# A nanobody against a bacterial GIY-YIG domain-containing protein

The target, a bacterial GIY-YIG domain-containing protein: MKQFYYIYVLRSLKDEKNYTGYTKNLKLRFEQHTNGEVESTRNRRPLVLIYFEGCLNQQDAMHREKYLKTHYGIMYLKNRLKQWSNEGSNLI

The starting nanobody: QVQLVESGGGLVQPGGRLRLSCAASGFDFGSSYMQWYRQSPGTERELVAAINTSGSNKDYGDSVKGRFTISRDNAKTTVYLEMNSLKPEDTATYYCSATRIFSRYWGRGTQVTVSS

The site spans a target helix carrying Leu26, Lys27, Phe30, Thr34 and Asn35, a loop with Arg45 and Pro46, and strand residues Leu49 and Phe52. Both chains are numbered sequentially, with no antibody scheme. Every structure here, and every verdict on whether binding gains, loses or holds, comes from computation rather than measurement.

## CDR2 and CDR3 on the helix and loop

What do A50S, N57R and I101L do together? Binder Ala50 has no steady contact, Asn57 hydrogen-bonds to target Arg45, and Ile101 packs against target Leu26, Lys27, Phe30 and Leu49. Predicted binding is far weaker. No reliable pose emerges, and no single mutation can be blamed.

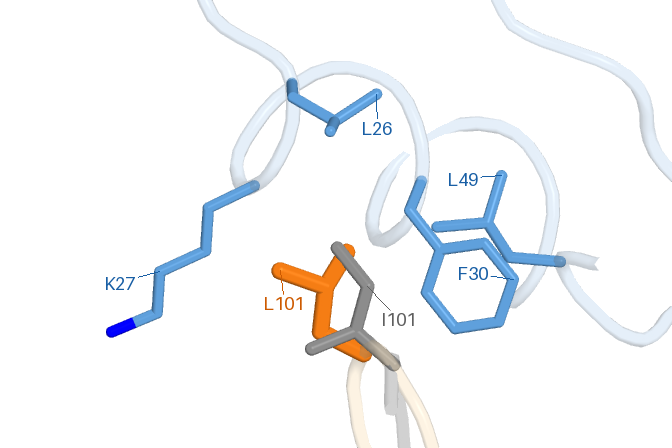
I101L beside target Leu26, Lys27, Phe30 and Leu49, with the old side chain gray, the new one orange and target residues blue. The close-ups each come from a single predicted structure, whose polar contacts are dashed; a bond that most other predictions lack is treated as absent in the text.

What about N57R alone? This step replaces only the binder's hydrogen-bond partner for target Arg45. Predicted affinity falls, and the pose is uncertain. In the starting arrangement, arginine may bring unwelcome positive charge near Arg45.

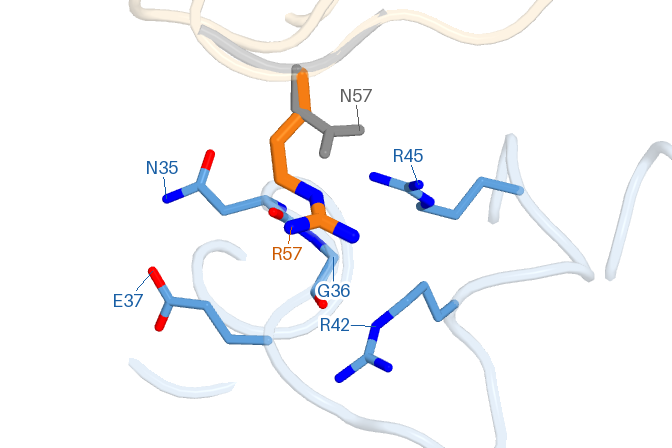
N57R laid onto the earlier pose, near target Asn35, Glu37, Arg42 and Arg45.

How does T99L fare? Binder Thr99 in CDR3 grazes target Phe30, Leu47 and Val48. Predicted binding weakens sharply. The model finds no dependable placement, perhaps because leucine is too long for the space.

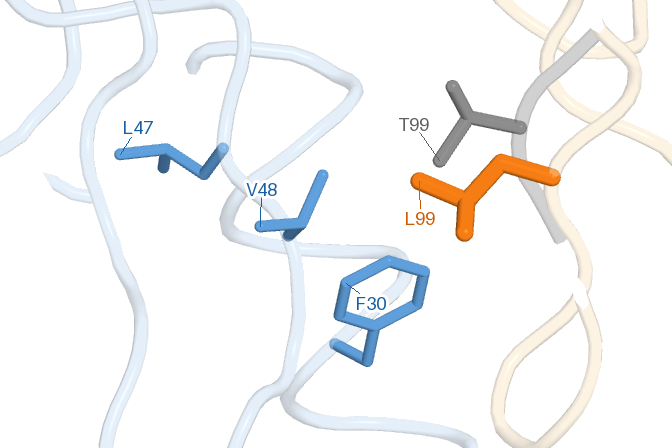
T99L with target Phe30, Leu47 and Val48.

And R100Y, next door? Binder Arg100 only brushes target Phe30. Predicted affinity drops steeply. The pose is unresolved, and so light a contact does not explain the loss.

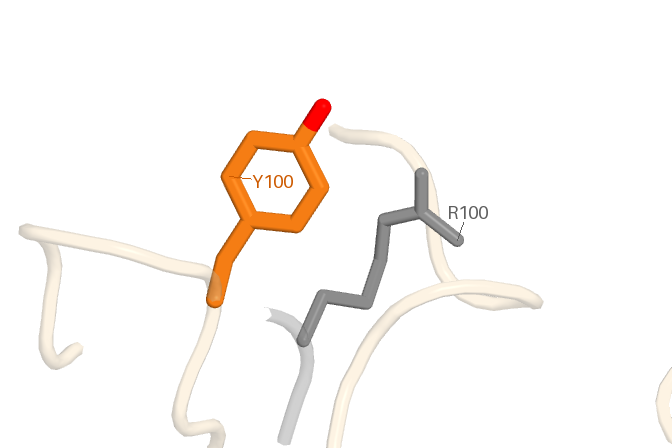
R100Y, with no target residue close enough to draw.

## Positions 33 and 100 and their neighbors

What happens with Y33E? Binder Tyr33 in CDR1 rests on target Thr34 and Pro46. Predicted binding is weaker. No convincing pose forms; a carboxylate probably suits this uncharged spot poorly.

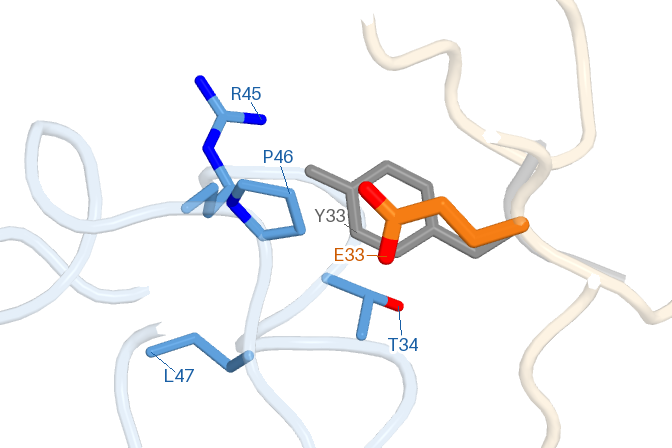
Y33E near target Thr34, Arg45, Pro46 and Leu47.

How do Y33S, N57R and R100E combine? Binder Tyr33 lies on target Thr34 and Pro46, Asn57 bonds to target Arg45, and Arg100 skims target Phe30. Predicted affinity rises, and this becomes the running best.

The pose shifts. Binder Ser33 lightly touches target Glu31 and Thr34, while Glu100 still skims target Phe30. Binder Arg57 forms a salt bridge with target Glu37, and both it and binder Ile51 make backbone hydrogen bonds to target Asn35. Binder Tyr37 settles on target Pro46 as binder Leu47 moves to target Arg45. Since N57R alone lowers predicted affinity, it seems to need one or both companions, perhaps to permit the shift.

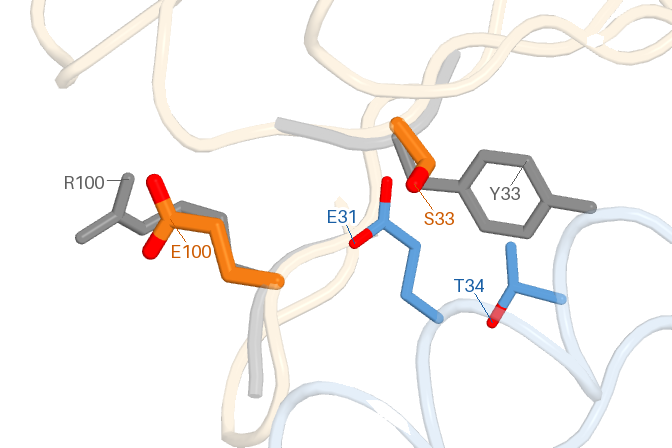
Y33S and R100E near target Glu31 and Thr34, with the old binder laid onto the new pose.

What follows from K58P, E100L and I101T? Binder Lys58 and Glu100 graze target Asn35 and Phe30 respectively, while Ile101 covers target Leu26, Lys27, Phe30 and Leu49. Predicted binding is much weaker than for the running best, with no trustworthy pose. Proline may distort CDR2 and threonine offers less hydrophobic surface, but their effects cannot be separated.

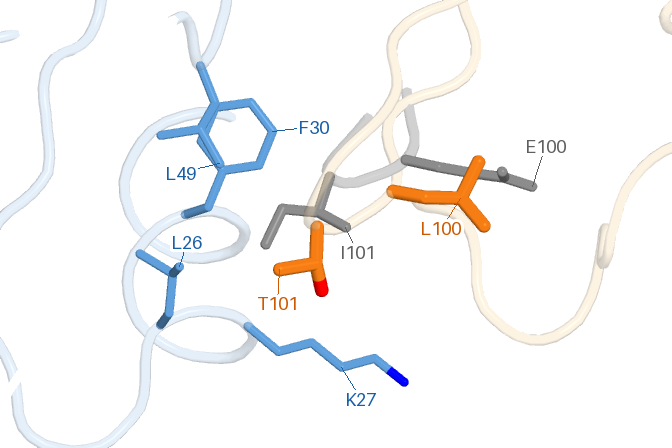
I101T and E100L with target Leu26, Lys27, Phe30 and Leu49.

## The hydrophobic patch and the end of the helix

What does I101L do by itself? Binder Ile101 sits against target Leu26, Lys27, Phe30 and Leu49. Predicted binding is stronger, and the mutation joins the running best. Leucine touches the same four residues, so the contacts leave the gain unexplained; its different branching may fit the patch more closely.

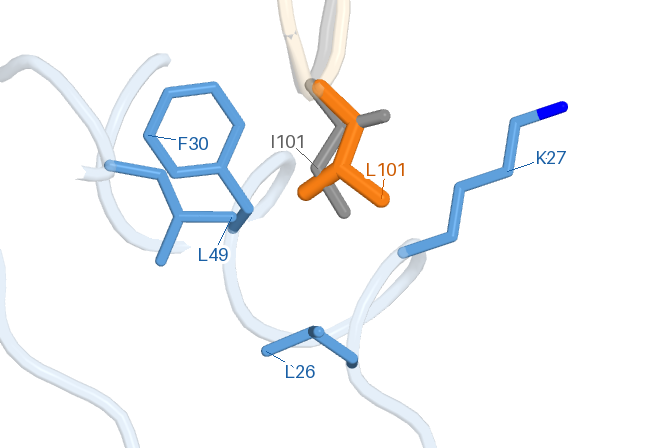
I101L against target Leu26, Lys27, Phe30 and Leu49.

And A50S by itself? Binder Ala50 now packs against target Asn35. Predicted affinity falls a long way. Serine only brushes target Thr34, Asn35 and Arg45, and binder Ile51, Asn52 and Arg57 all lose their backbone hydrogen bonds to Asn35. Even a small polar addition seems to stop CDR2 from seating closely.

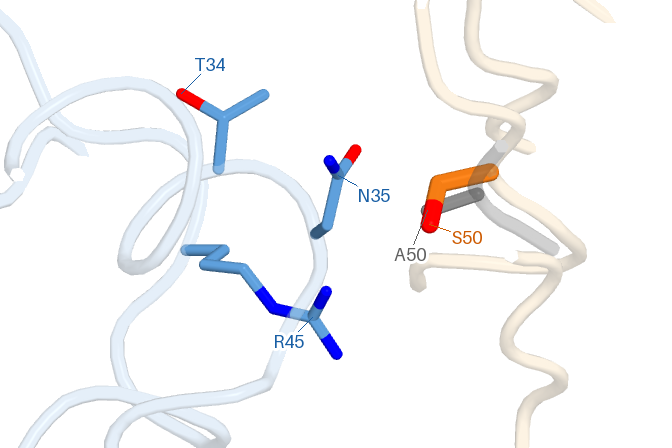
A50S near target Thr34, Asn35 and Arg45.

Where does F102N lead? Binder Phe102 lies on target Leu49 and Phe52. The result is far weaker predicted binding. No pose is well defined, probably because a small amide cannot replace a ring on this oily surface.

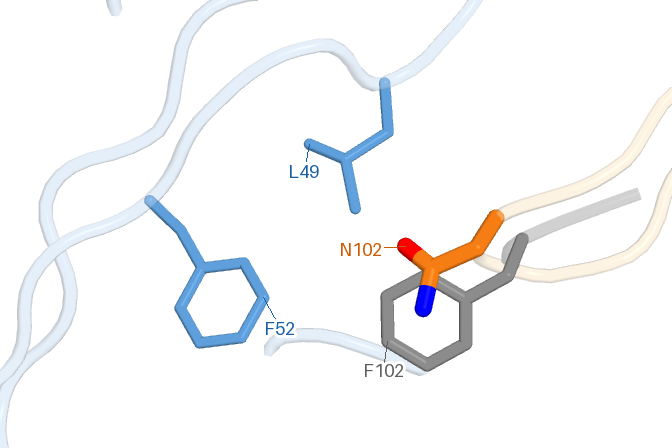
F102N beside target Leu49 and Phe52.

How does T99L behave in the shifted pose? Binder Thr99 now packs against target Phe30 and Thr34. Predicted affinity again drops sharply. The placement is once more uncertain, consistent with too little room for leucine.

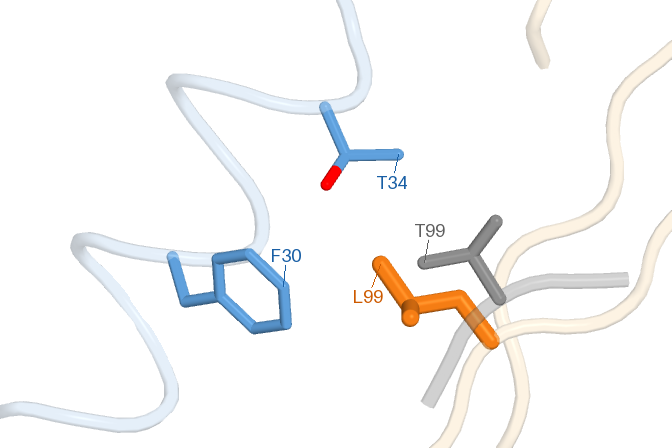
T99L beside target Phe30 and Thr34.

What about L101Y? Binder Leu101 contacts target Leu26, Lys27, Phe30 and Leu49. Predicted binding becomes much weaker. Tyrosine keeps only Lys27. Binder Phe102 picks up target Leu26 and Lys27, and binder Glu44 reaches target Lys14, but CDR2 loses backbone hydrogen bonds to target Glu31 and Asn35. The ring seems too bulky, displacing the nanobody.

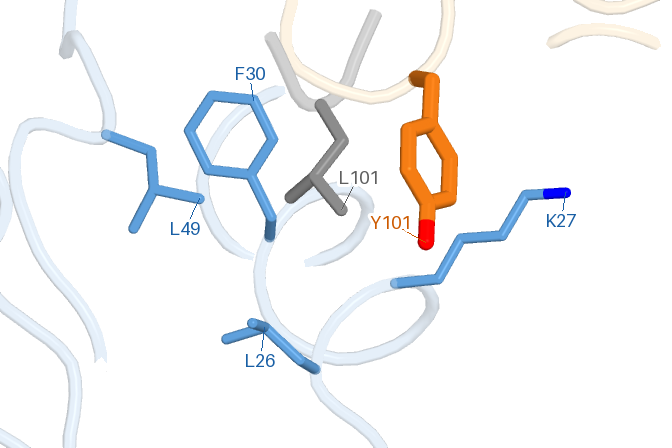
L101Y with target Leu26, Lys27, Phe30 and Leu49.

What comes of A50N, T99V and R104Q? Binder Ala50 touches target Asn35, and Thr99 touches target Phe30 and Thr34. Binder Arg104 rests on target Pro46 and hydrogen-bonds to the target's Leu47 backbone. Predicted affinity falls heavily.

Val99 keeps threonine's contacts, but Gln104 loses the hydrogen bond. Binder Asn50, Ser33 and Arg57 make new hydrogen bonds to target Asn35, while binder Ile51 and Asn52 lose their backbone bonds to it. The echo of A50S suggests crowding at position 50, though this step does not isolate it.

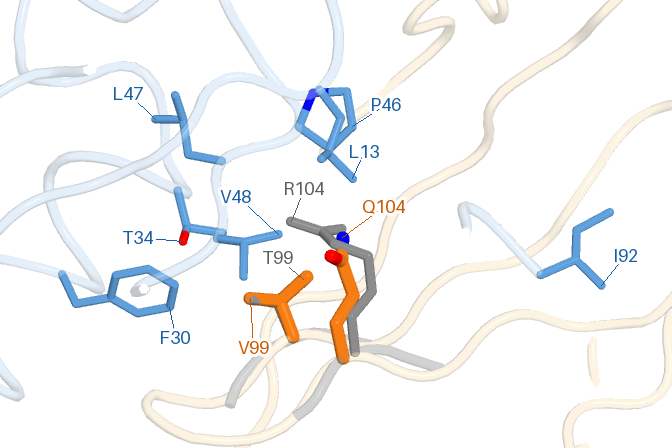
T99V and R104Q near target Phe30, Thr34, Pro46, Leu47 and Val48.

## Across the three CDR loops

What is the effect of S32Y? Binder Ser32 in CDR1 has no steady target contact. Predicted affinity rises, so the running best takes on this mutation. Tyrosine has no steady contact either, although binder Gln35 now packs against target Thr34. Any benefit is probably indirect, perhaps through the shape of CDR1.

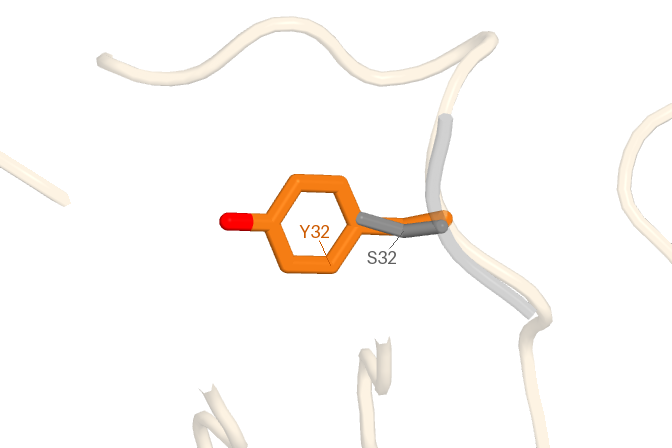
S32Y, with no target residue near enough to show.

How do N52F, D59Y and T99L fare together? Binder Asn52 touches target Glu31 and makes a backbone hydrogen bond to target Asn35. Binder Asp59 forms salt bridges with target Arg42 and Arg45, and Thr99 meets target Phe30 and Thr34. Predicted binding is far weaker, with no settled pose. T99L could suffice, given its earlier results, and removing the acid may add to the loss.

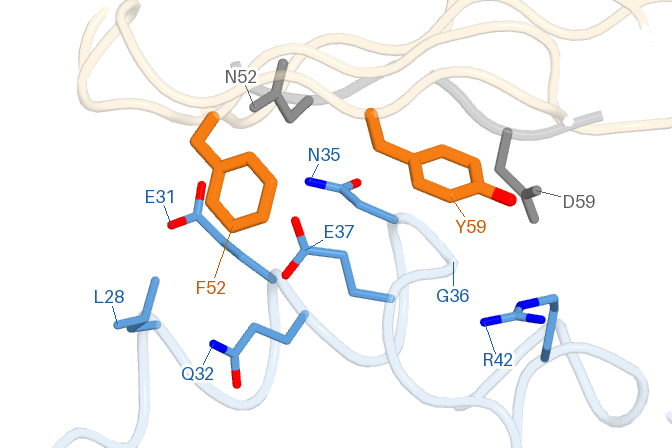
N52F and D59Y near target Glu31, Asn35, Glu37 and Arg42.

What about T53E, R57K and R104L? Binder Thr53 hydrogen-bonds to target Glu31, Arg57 pairs with target Glu37 and bonds to target Asn35, and Arg104 bonds to the target's Leu47 backbone. Predicted affinity is essentially unchanged, and the running best stays.

Glu53 sits near the like charge of target Glu31, while Lys57 keeps the salt bridge but not the Asn35 bond. Binder Gln35, Ile51 and Thr99 also lose contacts. New packing may compensate: binder Leu104, Tyr37 and Trp106 meet target Val48, Arg45 and Pro46 respectively.

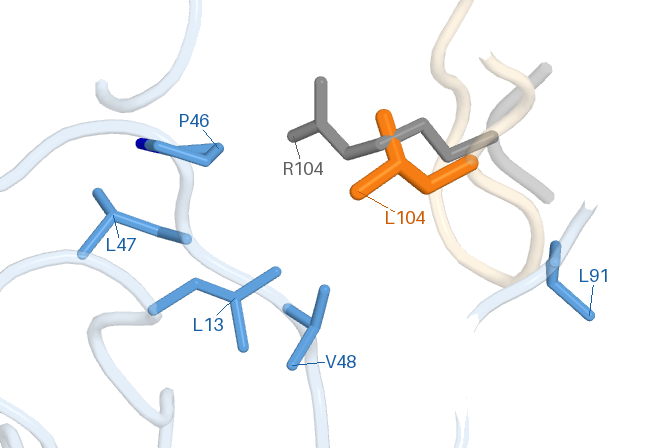
R104L near target Pro46, Leu47 and Val48.

What does F102S do? Binder Phe102 still covers target Leu49 and Phe52. Predicted binding weakens. Serine makes no steady contact, and binder Gln35 leaves target Thr34. As with asparagine, a small polar residue apparently leaves the hydrophobic surface uncovered.

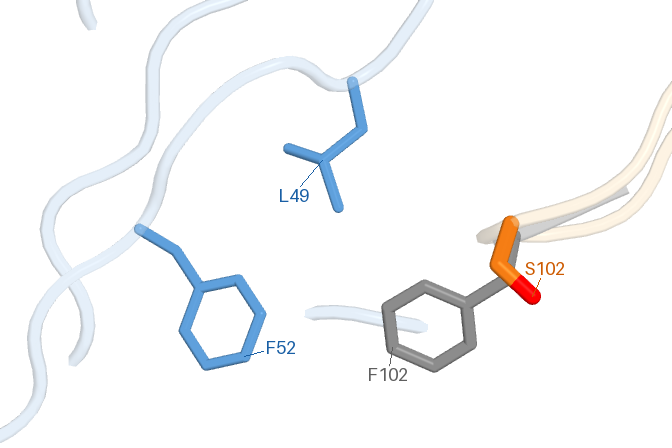
F102S beside target Leu49 and Phe52.

## The whole interface

The best design carries S32Y, Y33S, N57R, R100E and I101L. Its predicted binding is far stronger than the start's, and its interface is modelled with confidence.

Its sequence: QVQLVESGGGLVQPGGRLRLSCAASGFDFGSYSMQWYRQSPGTERELVAAINTSGSRKDYGDSVKGRFTISRDNAKTTVYLEMNSLKPEDTATYYCSATELFSRYWGRGTQVTVSS

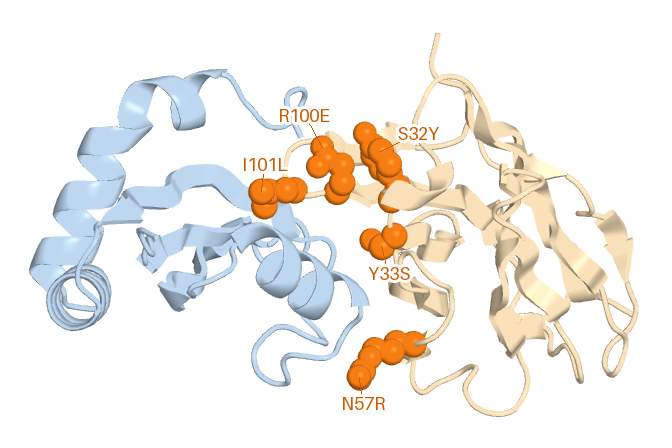
The final complex, with the target pale blue, the binder pale orange and the mutated side chains as orange spheres.

The predictions favor a hydrophobic CDR3 tip: leucine at binder position 101 against target Leu26, Phe30 and Leu49, and phenylalanine at 102 against target Leu49 and Phe52. They also favor compact residues near the helix, with binder Thr99 on target Phe30 and Thr34, and binder Ala50 on target Asn35, where it seems to let CDR2 make its backbone hydrogen bonds.

Complementary charges surround this core in the model. A basic residue at binder position 57 pairs with target Glu37, in the pose reached alongside Ser33 and Glu100. Binder Asp59 faces target Arg42 and Arg45, and binder Asp62 also pairs with Arg42. Tyrosine at binder position 32 is favored despite having no steady contact.

The predictions argue against larger or polar residues at binder position 50, leucine at 99, tyrosine at 101 and small polar residues at 102. In the starting design they also disfavor Y33E, R100Y and N57R on its own.